Client: My target is a Silvanigrellales protein containing a signal transduction histidine kinase dimerisation/phosphoacceptor domain, and my binder is an antibody Fv.

The target sequence, possibly a single domain: MADQQTPEVIVNMVSLHLRELIHDVNNALFVAKGFLEELNEDTQGKRYMDPSFDHENFSDMVATINRNVEKIDQNLIKLRKFAKEDIFDKTGVPRPT

The starting binder: VH: QVQLQESGPGLVKPSETLSLTCTVSGFSVSRYMLHWVRQAPGKGLEWLGVITRRGTTFYNTPFTSRLTISVDTSKNQFSLKLSSVTAADTAVYYCARIRGTTFDHWGQGTLVTVSS VL: EIVLTQSPDFQSVTPKEKVTITCRASQSVEKYLHWYQQKPDQSPKLLIKHASTLLSGIPSRFSGSGSGTDFTLTINSLEAEDAATYYCQQYDSVPITFGQGTKLEIK

Modelled complex:
């Protein structure tokens, strides 16, 4: 094949890009799940009822969860765009009709 | 009263496994995400990884193939193992607790030297 | 991975002078940038959380500002005890990262 790079190069390029997006999603999901587990423990133990309960820290954990869920959403938008558009532009493979 | 204390051998031979234990008091290891951070002599702080309450781990990229973090809830301890060490792994090793997004409590640190 | 770059790496300063240390993030961390002080042979100590919130027991001469990618730690009237290395840290995402450190010495 005169164009030896087409099959293996295309697969490698797609694989690397997908792994980057999946990595970012997994990192954000790890953070969100970790803080959600801490919040759940605070609720189960009724620690929010204690006058010394740190409501600001609780609120910061909720905000952190929201930020990381937003990161997941943004990465899914990028993934959709890659699957529908960028993969064809980067690989030269014709778009399906 | 929250305290973390690192313990383990101060000298490890190249290619062997570095093994440290963090003993915790004033809170349960089952309630917090627990972290390891290290600092090579004269260098900055480097985050190694974390273990969650469910035993799920996340390791910093350079360490994914060599690092194991584990927890022993019955002893209120968590541990670090770093395999195939080299001189580059010589550092002070800290265990730390995160609260929100900050490290609110640190152990005193333990120096581990990797040398023949 | 979010890279944190501090400036300067080292600064020799006169007591009572104002000191400014910067931390630049490679992408936005919003306000989730924190400052630590580390004296020789000691563990890091949290000074400022969320860019600008001073921890209880930390002298009021310390202050922090910034959001997004550009952050500043200020010591308004340096004391001899402030000679230390200062680190910024983010946990907007994993992996958690630190700046390379800024060492302050008293002249």
């Amino acid at each position: 094949m005169a164009d030896q790079q087409t099959p293996e190069v295309i697969v490698n390029m797609v694989s690397l890009h997908l792994r980057e997006l999946i990595h970012d999603v997994n990192n954000a999901l790890f953070v969100a799940k970790g803080f959600l587990e801490e919040l759940n423990e605070d609720t189960q133990g009724k620690r929010y009822m204690d006058p010394s309960f740190d409501h600001e820290n609780f609120s910061d954990m909720v905000a952190t969860i929201n930020r990381n869920v937003e990161k997941i959403d943004q990465n899914l938008i990028k993934l959709r765009k890659f699957a529908k558009e960028d993969i064809f532009d980067k690989t030269g493979v014709p778009r399906p009709t | 009263q929250v305290q973390l204390q690192e313990s383990g051998p101060g000298l490890v031979k190249p290619s062997e496994t570095l093994s440290l234990t963090c003993t915790v008091s004033g809170f349960s290891v089952s309630r917090y995400m627990l972290h390891w951070v290290r600092q090579a002599p004269g260098k900055g702080l480097e985050w190694l990884g974390v273990i969650t309450r469910r035993g799920t781990t996340f390791y910093n990229t350079p360490f994914t193939s060599r690092l194991t973090i584990s927890v022993d809830t019955s002893k209120n301890q968590f541990s670090l193992k770093l395999s195939s060490v080299t001189a580059a792994d010589t550092a002070v090793y800290y265990c730390a607790r995160i609260r929100g997004t900050t490290f609110d409590h640190w152990g005193q640190g333990t120096l581990v030297t990797v040398s023949s | 991975e979010i890279v944190l770059t501090q400036s300067p790496d080292f600064q020799s300063v006169t007591p009572k002078e104002k000191v400014t240390i910067t931390c630049r993030a490679s992408q936005s961390v919003e306000k989730y940038l924190h400052w630590y002080q580390q004296k020789p042979d000691q563990s890091p100590k949290l000074l400022i959380k969320h860019a600008s919130t001073l921890l209880s027991g930390i002298p009021s001469r310390f202050s922090g500002s910034g959001s997004g990618t550009d952050f500043t730690l200020t010591i308004n009237s340096l004391e001899a005890e402030d000679a230390a290395t200062y680190y910024c840290q983010q946990y907007d995402s994993v992996p958690i990262t630190f700046g390379q450190g800024t060492k302050l010495e008293i002249k």

Where do they meet?

Consultant: On a mostly helical surface of the target, where hydrophobic Phe30, Val31 and Phe35 lie among charged residues such as Glu37, Glu38, Asp54, Arg67 and Lys71. All structures and effects on binding here are computed predictions, not laboratory measurements. HC and LC mark the binder's heavy and light chains, each numbered sequentially, and residues without either label are the target's.

Client: Can I order LC S93Y without worrying about losing binding?

Consultant: No, binding is predicted to drop. LC Ser93, in CDR-L3, only grazes Lys71, and with tyrosine the binder cannot be placed reliably. The ring may be too bulky for this part of the loop. The starting design remains the current lead.

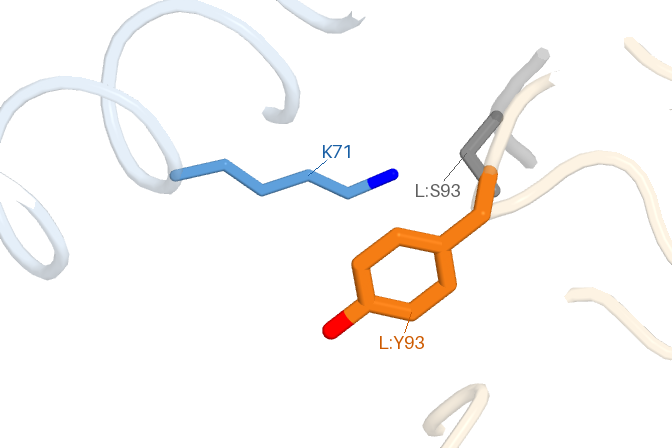
LC S93Y beside target Lys71, with the old side chain gray, the new one orange and target residues blue. Each close-up shows one of several predicted models, with close polar atoms joined by dashes; some don't hold up in repeat predictions, and the text doesn't count them.

Client: Does HC F58E make this a better binder?

Consultant: No, a worse one in the prediction. HC Phe58, in CDR-H2, rests against Asn27 and Phe30, whereas the glutamate design has no dependable pose. A carboxylate is probably a poor partner for the target's aromatic ring.

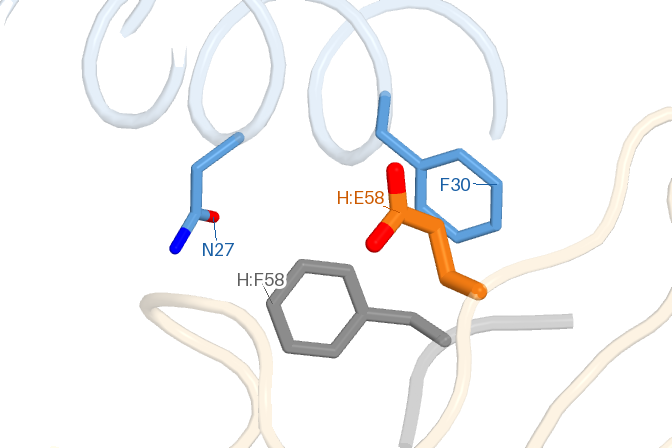
HC F58E with target Asn27 and Phe30.

Client: Say we engineer in HC I98R. Gain, loss, or no real change?

Consultant: A predicted gain. HC Ile98, in CDR-H3, has no consistent contact, but arginine lies against Phe35 and forms a salt bridge with Glu38. Its long hydrocarbon stem and charged tip seem to suit a ring next to an acid. HC Met33 also picks up Glu38, although other contacts go, including the bridge from HC Arg31 to Glu41. This design becomes the current lead.

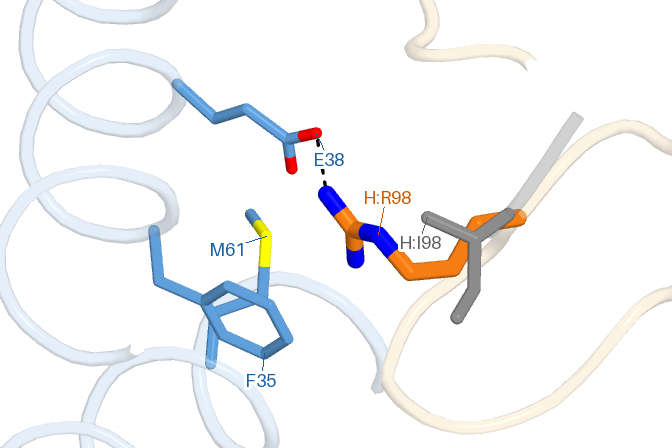
HC I98R with target Phe35, Glu38 and Met61.

Client: What's the verdict on HC R98G?

Consultant: Unfavourable, with much weaker predicted binding. Glycine has no side chain to reach Phe35 or Glu38, and no convincing complex emerges. It may also make CDR-H3 too flexible. The arginine stays.

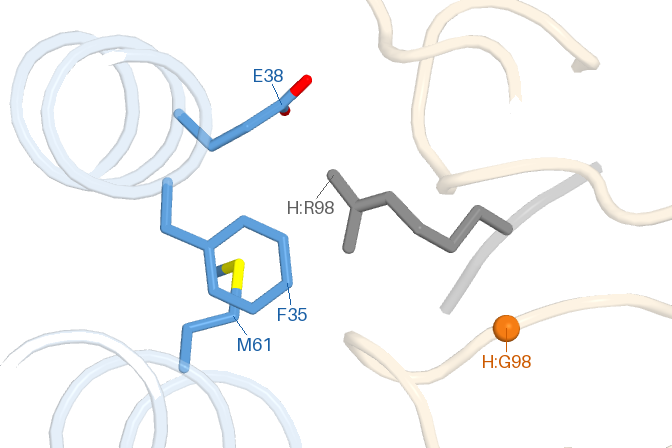
HC R98G with target Phe35, Glu38 and Met61.

Client: Does HC T57N leave affinity intact?

Consultant: Yes, predicted affinity is about the same. Threonine and asparagine at this CDR-H2 position both merely brush Phe30, so little seems to depend on which small polar group is there. The current lead keeps threonine.

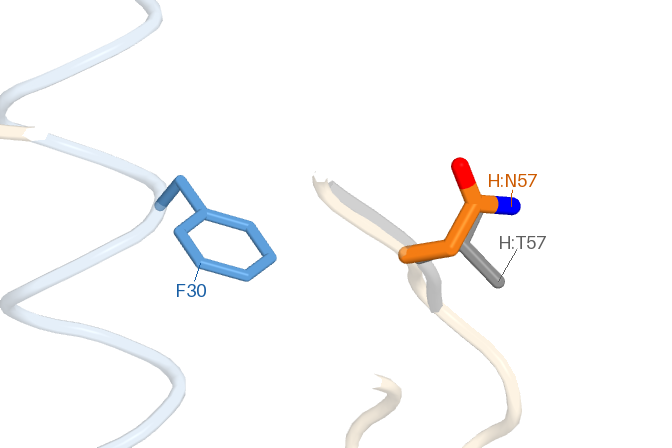
HC T57N with target Phe30.

Client: Should I expect HC R99N to boost binding?

Consultant: No, expect a decline. HC Arg99, in CDR-H3, forms a salt bridge with Asp54 and leans on Asn57. Asparagine hydrogen bonds to Asn57 but loses Asp54, perhaps because it is too short to span both. New contacts elsewhere, including a hydrogen bond from HC Thr101 to Asp60, do not make up the difference.

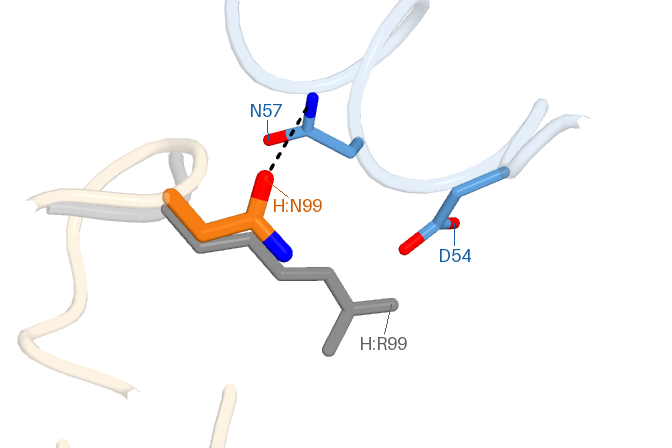
HC R99N with target Asp54 and Asn57.

Client: Can I order LC Y32K and count on keeping binding?

Consultant: No, predicted binding falls sharply. LC Tyr32, in CDR-L1, lies against Arg67, and the lysine design finds no trustworthy pose. An aromatic ring is a good surface for arginine, so exchanging it for another positive charge plausibly removes packing and adds repulsion.

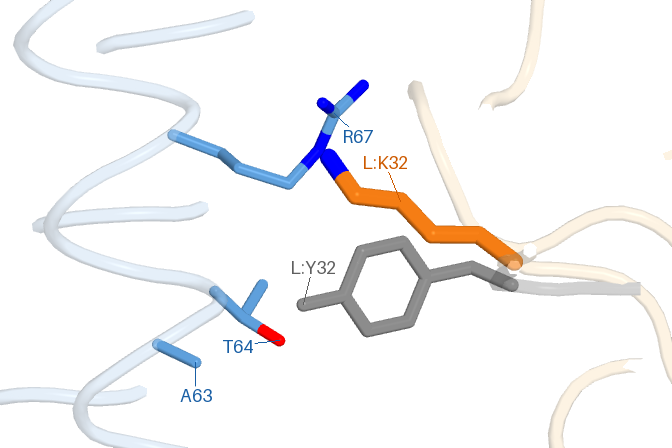
LC Y32K laid onto the earlier design's pose, with target Ala63, Thr64 and Arg67.

Client: Does HC R99Y make the binder better?

Consultant: No, it is predicted to be about the same. Tyrosine trades the Asp54 salt bridge for a hydrogen bond and sits against both Asp54 and Asn57, while HC Arg31 regains its bridge to Glu41. Taken with the asparagine result, this suggests that reaching both partners matters more than charge. The current lead keeps HC Arg99.

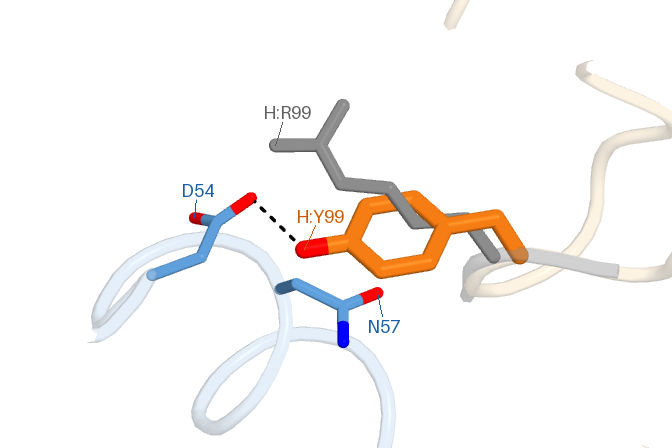
HC R99Y with target Asp54 and Asn57.

Client: Suppose we put in HC G100K. Gain, loss, or no real change?

Consultant: A large predicted loss. HC Gly100, in CDR-H3, hydrogen bonds to Asn57 through its backbone. With lysine, the binder's placement becomes uncertain. The loop probably runs too close to the target for a long side chain, or needs a bend that glycine adopts easily.

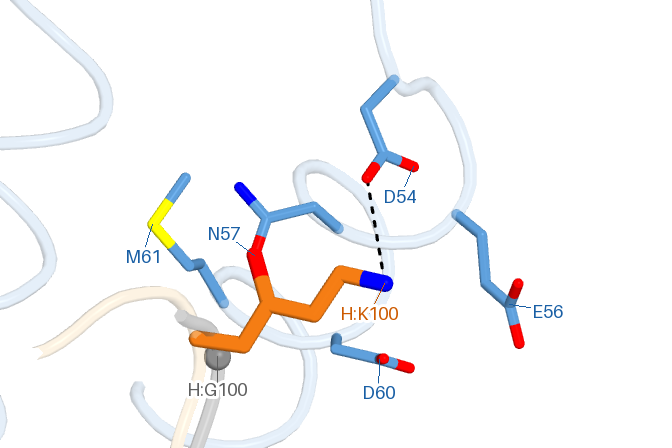
HC G100K with target Asp54, Glu56, Asn57, Asp60 and Met61.

Client: What's the verdict on LC Y91F?

Consultant: Favourable: predicted binding improves. This CDR-L3 replacement removes only a hydroxyl. The ring still covers Val31 and Phe35, and its backbone gains a hydrogen bond to Arg67, though LC Val94 loses touch with Phe30. A wholly nonpolar ring may sit more comfortably on this hydrophobic patch. The current lead now carries LC Y91F along with HC I98R.

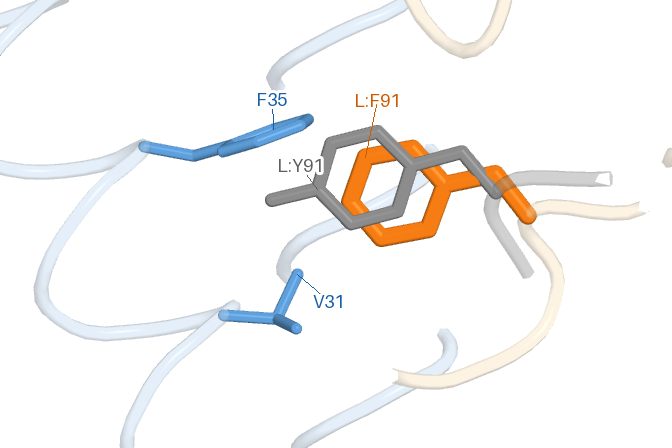
LC Y91F with target Val31 and Phe35.

Client: Does HC R98Q leave affinity intact?

Consultant: No, modelled affinity drops. Glutamine keeps the Phe35 contact but, being neutral, cannot form the salt bridge with Glu38. The links from HC Tyr32 to Asp54 and from HC Arg99 to Glu56 also go. Packing alone apparently does not account for what arginine offers here.

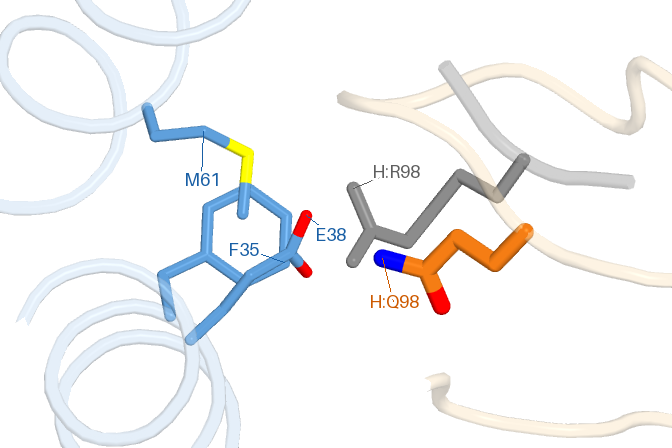
HC R98Q with target Phe35, Glu38 and Met61.

Client: Should I expect a boost from LC F91I?

Consultant: No, expect weaker binding. LC Phe91 touches Val31, Phe35 and Arg67, while isoleucine makes no lasting contact, and the bridge from HC Arg54 to Glu37 disappears too. Being hydrophobic seems insufficient, as the shorter, branched side chain probably lacks the ring's reach.

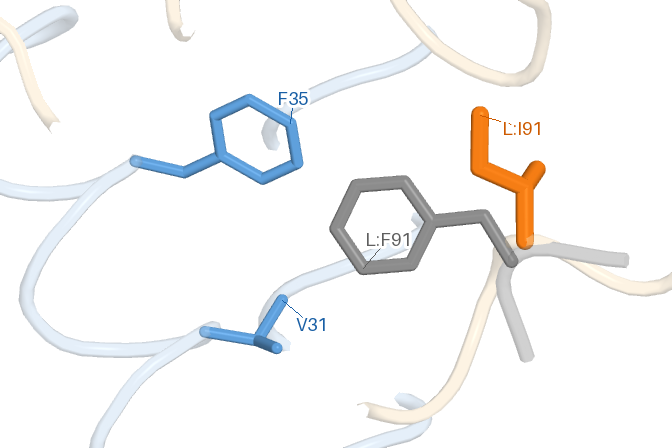
LC F91I with target Val31 and Phe35.

Client: Can I order HC T52V without worrying about binding?

Consultant: Yes, binding is expected to hold steady. Valine is close to threonine in shape, and at this CDR-H2 position it keeps the Phe30 contact and adds Gly34. Changes nearby may cancel out: HC Arg53 gains contact with Glu37 while HC Arg54 loses its bridge to it. The replacement is not carried forward.

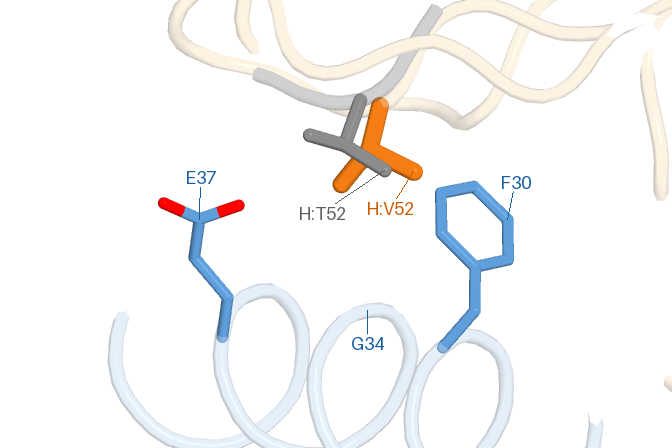
HC T52V with target Phe30, Gly34 and Glu37.

Client: Does HC F58V make this a better binder?

Consultant: No, it is predicted to be worse. Valine still meets Phe30 but no longer reaches Asn27. Since glutamate also does poorly here, the broad aromatic surface of phenylalanine looks like the useful feature.

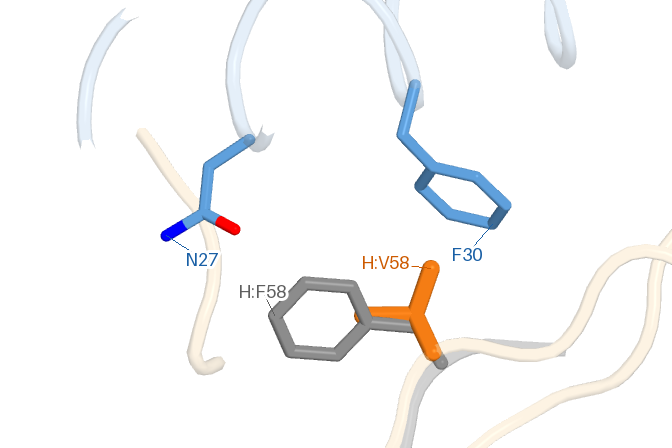
HC F58V with target Asn27 and Phe30.

Client: Say we engineer in LC K31N. Gain, loss, or no real change?

Consultant: A computed gain. Neither lysine nor asparagine at this CDR-L1 position holds a contact with the target, so there is no direct explanation. The shifts are on the other chain: HC Ser30 gains a backbone hydrogen bond to Arg47, HC Tyr32 settles against Asp54, and HC Thr52 against Glu37. Meanwhile HC Val50 and HC Thr56 leave Phe30, and HC Phe58 leaves Asn27. The binder may be seated a little differently. LC K31N joins the current lead.

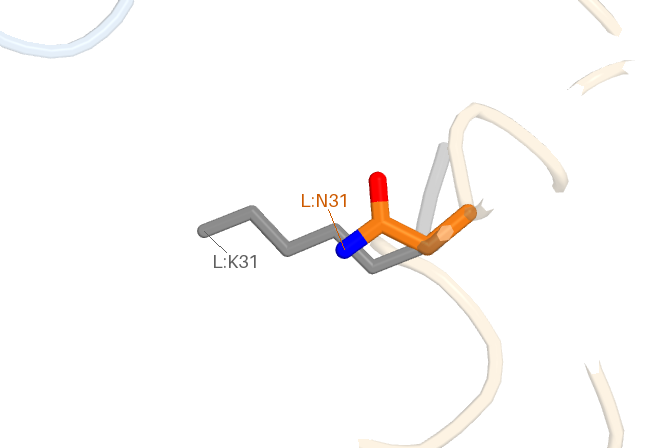
LC K31N, with no target residue near enough to be drawn.

Client: What's the verdict on LC V94T?

Consultant: Unfavourable, with weaker predicted binding. LC Val94, in CDR-L3, makes a backbone hydrogen bond to Asn27 and nestles against Val31. Threonine keeps that bond and adds another to Asn27, but gives up Val31. The hydrophobic contact appears to be worth more than the added polar one.

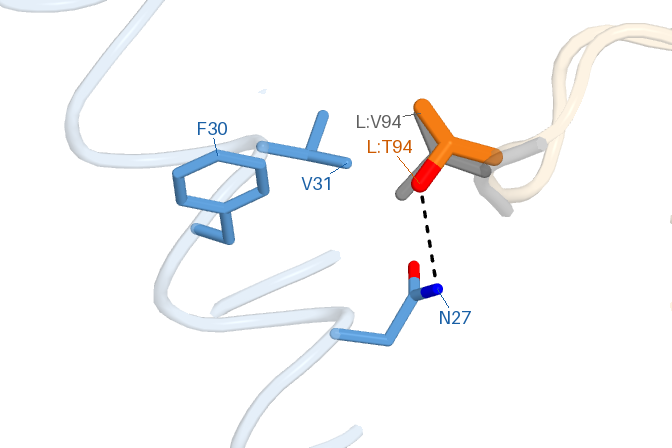
LC V94T with target Asn27, Phe30 and Val31.

Client: Does HC R53Y leave affinity intact?

Consultant: No, predicted affinity drops steeply. HC Arg53, in CDR-H2, lies along Glu41, despite the like charge of Arg47 nearby. Tyrosine only skims Glu37, while HC Ser30 loses its backbone bond to Arg47 and HC Tyr32 its packing against Asp54. The rigid ring may fit poorly on this polar surface.

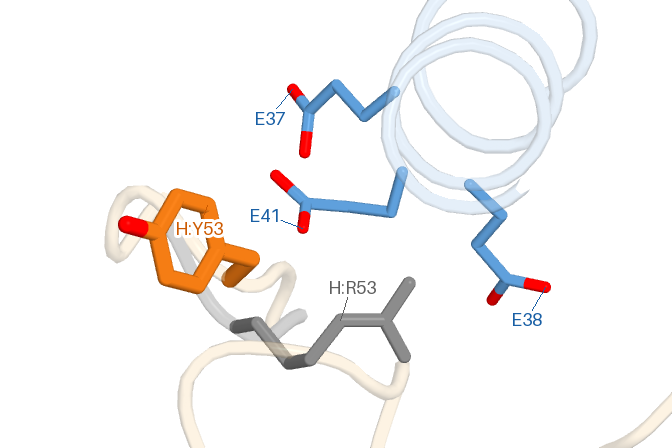
HC R53Y with target Glu37, Glu38 and Glu41.

Client: Should I expect HC R53N to boost binding?

Consultant: No, expect no real change. Asparagine leaves Glu41 but sits against Glu37, hydrogen bonds to its backbone and puts no positive charge near Arg47. The HC Ser30 and HC Tyr32 contacts vanish here too, so their loss alone cannot explain the tyrosine result. More likely this position needs a side chain that makes a firm contact of its own. The current lead keeps arginine.

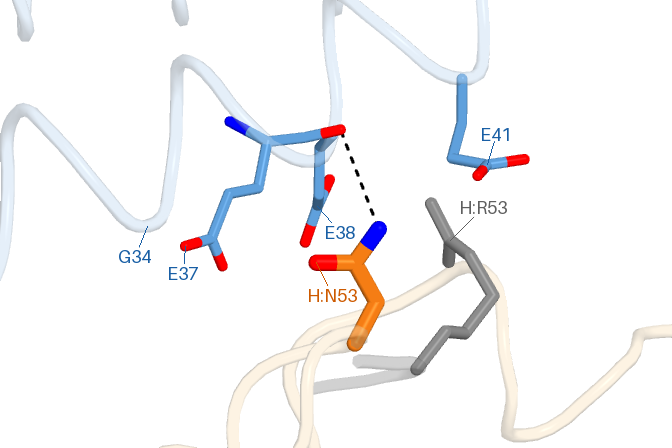
HC R53N with target Gly34, Glu37, Glu38 and Glu41.

Client: Which design is best overall?

Consultant: The one carrying HC I98R, LC Y91F and LC K31N. It is predicted to bind far better than the starting design, with moderate confidence in the modelled interface.

Its sequence: VH: QVQLQESGPGLVKPSETLSLTCTVSGFSVSRYMLHWVRQAPGKGLEWLGVITRRGTTFYNTPFTSRLTISVDTSKNQFSLKLSSVTAADTAVYYCARRRGTTFDHWGQGTLVTVSS VL: EIVLTQSPDFQSVTPKEKVTITCRASQSVENYLHWYQQKPDQSPKLLIKHASTLLSGIPSRFSGSGSGTDFTLTINSLEAEDAATYYCQQFDSVPITFGQGTKLEIK

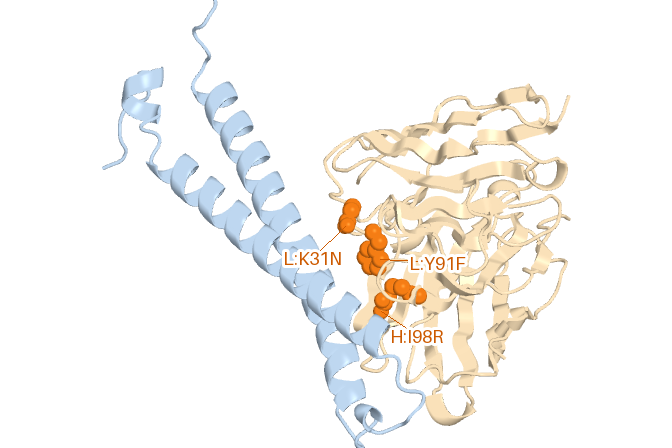
The whole final complex, with the target pale blue, the binder pale orange and side chains that differ from the start as orange spheres.

Client: So what does this target want from a binder?

Consultant: The predictions favour nonpolar cover for its hydrophobic patch: phenylalanine at LC 91 against Val31 and Phe35, phenylalanine at HC 58 against Phe30, and valine at LC 94 against Val31. At HC 98 they favour arginine, which serves Phe35 and Glu38 at once.

Around that patch, the modelled charges are largely complementary. HC Arg54 meets Glu37 and Glu41, LC Glu30 meets Arg67, and LC Asp92 meets Arg67 and Lys71, though no replacement tests these. HC 99 does best with a side chain that reaches Asp54 and Asn57, whether arginine or tyrosine. Asparagine is preferred to lysine at LC 31 for no clear reason, and HC 52 and HC 57 tolerate the modest changes tried.

The predictions weigh most heavily against glycine at HC 98, lysine in place of HC Gly100 or LC Tyr32, and tyrosine at HC 53. They also disfavour tyrosine at LC 93, and smaller or more polar side chains at the positions covering the hydrophobic patch.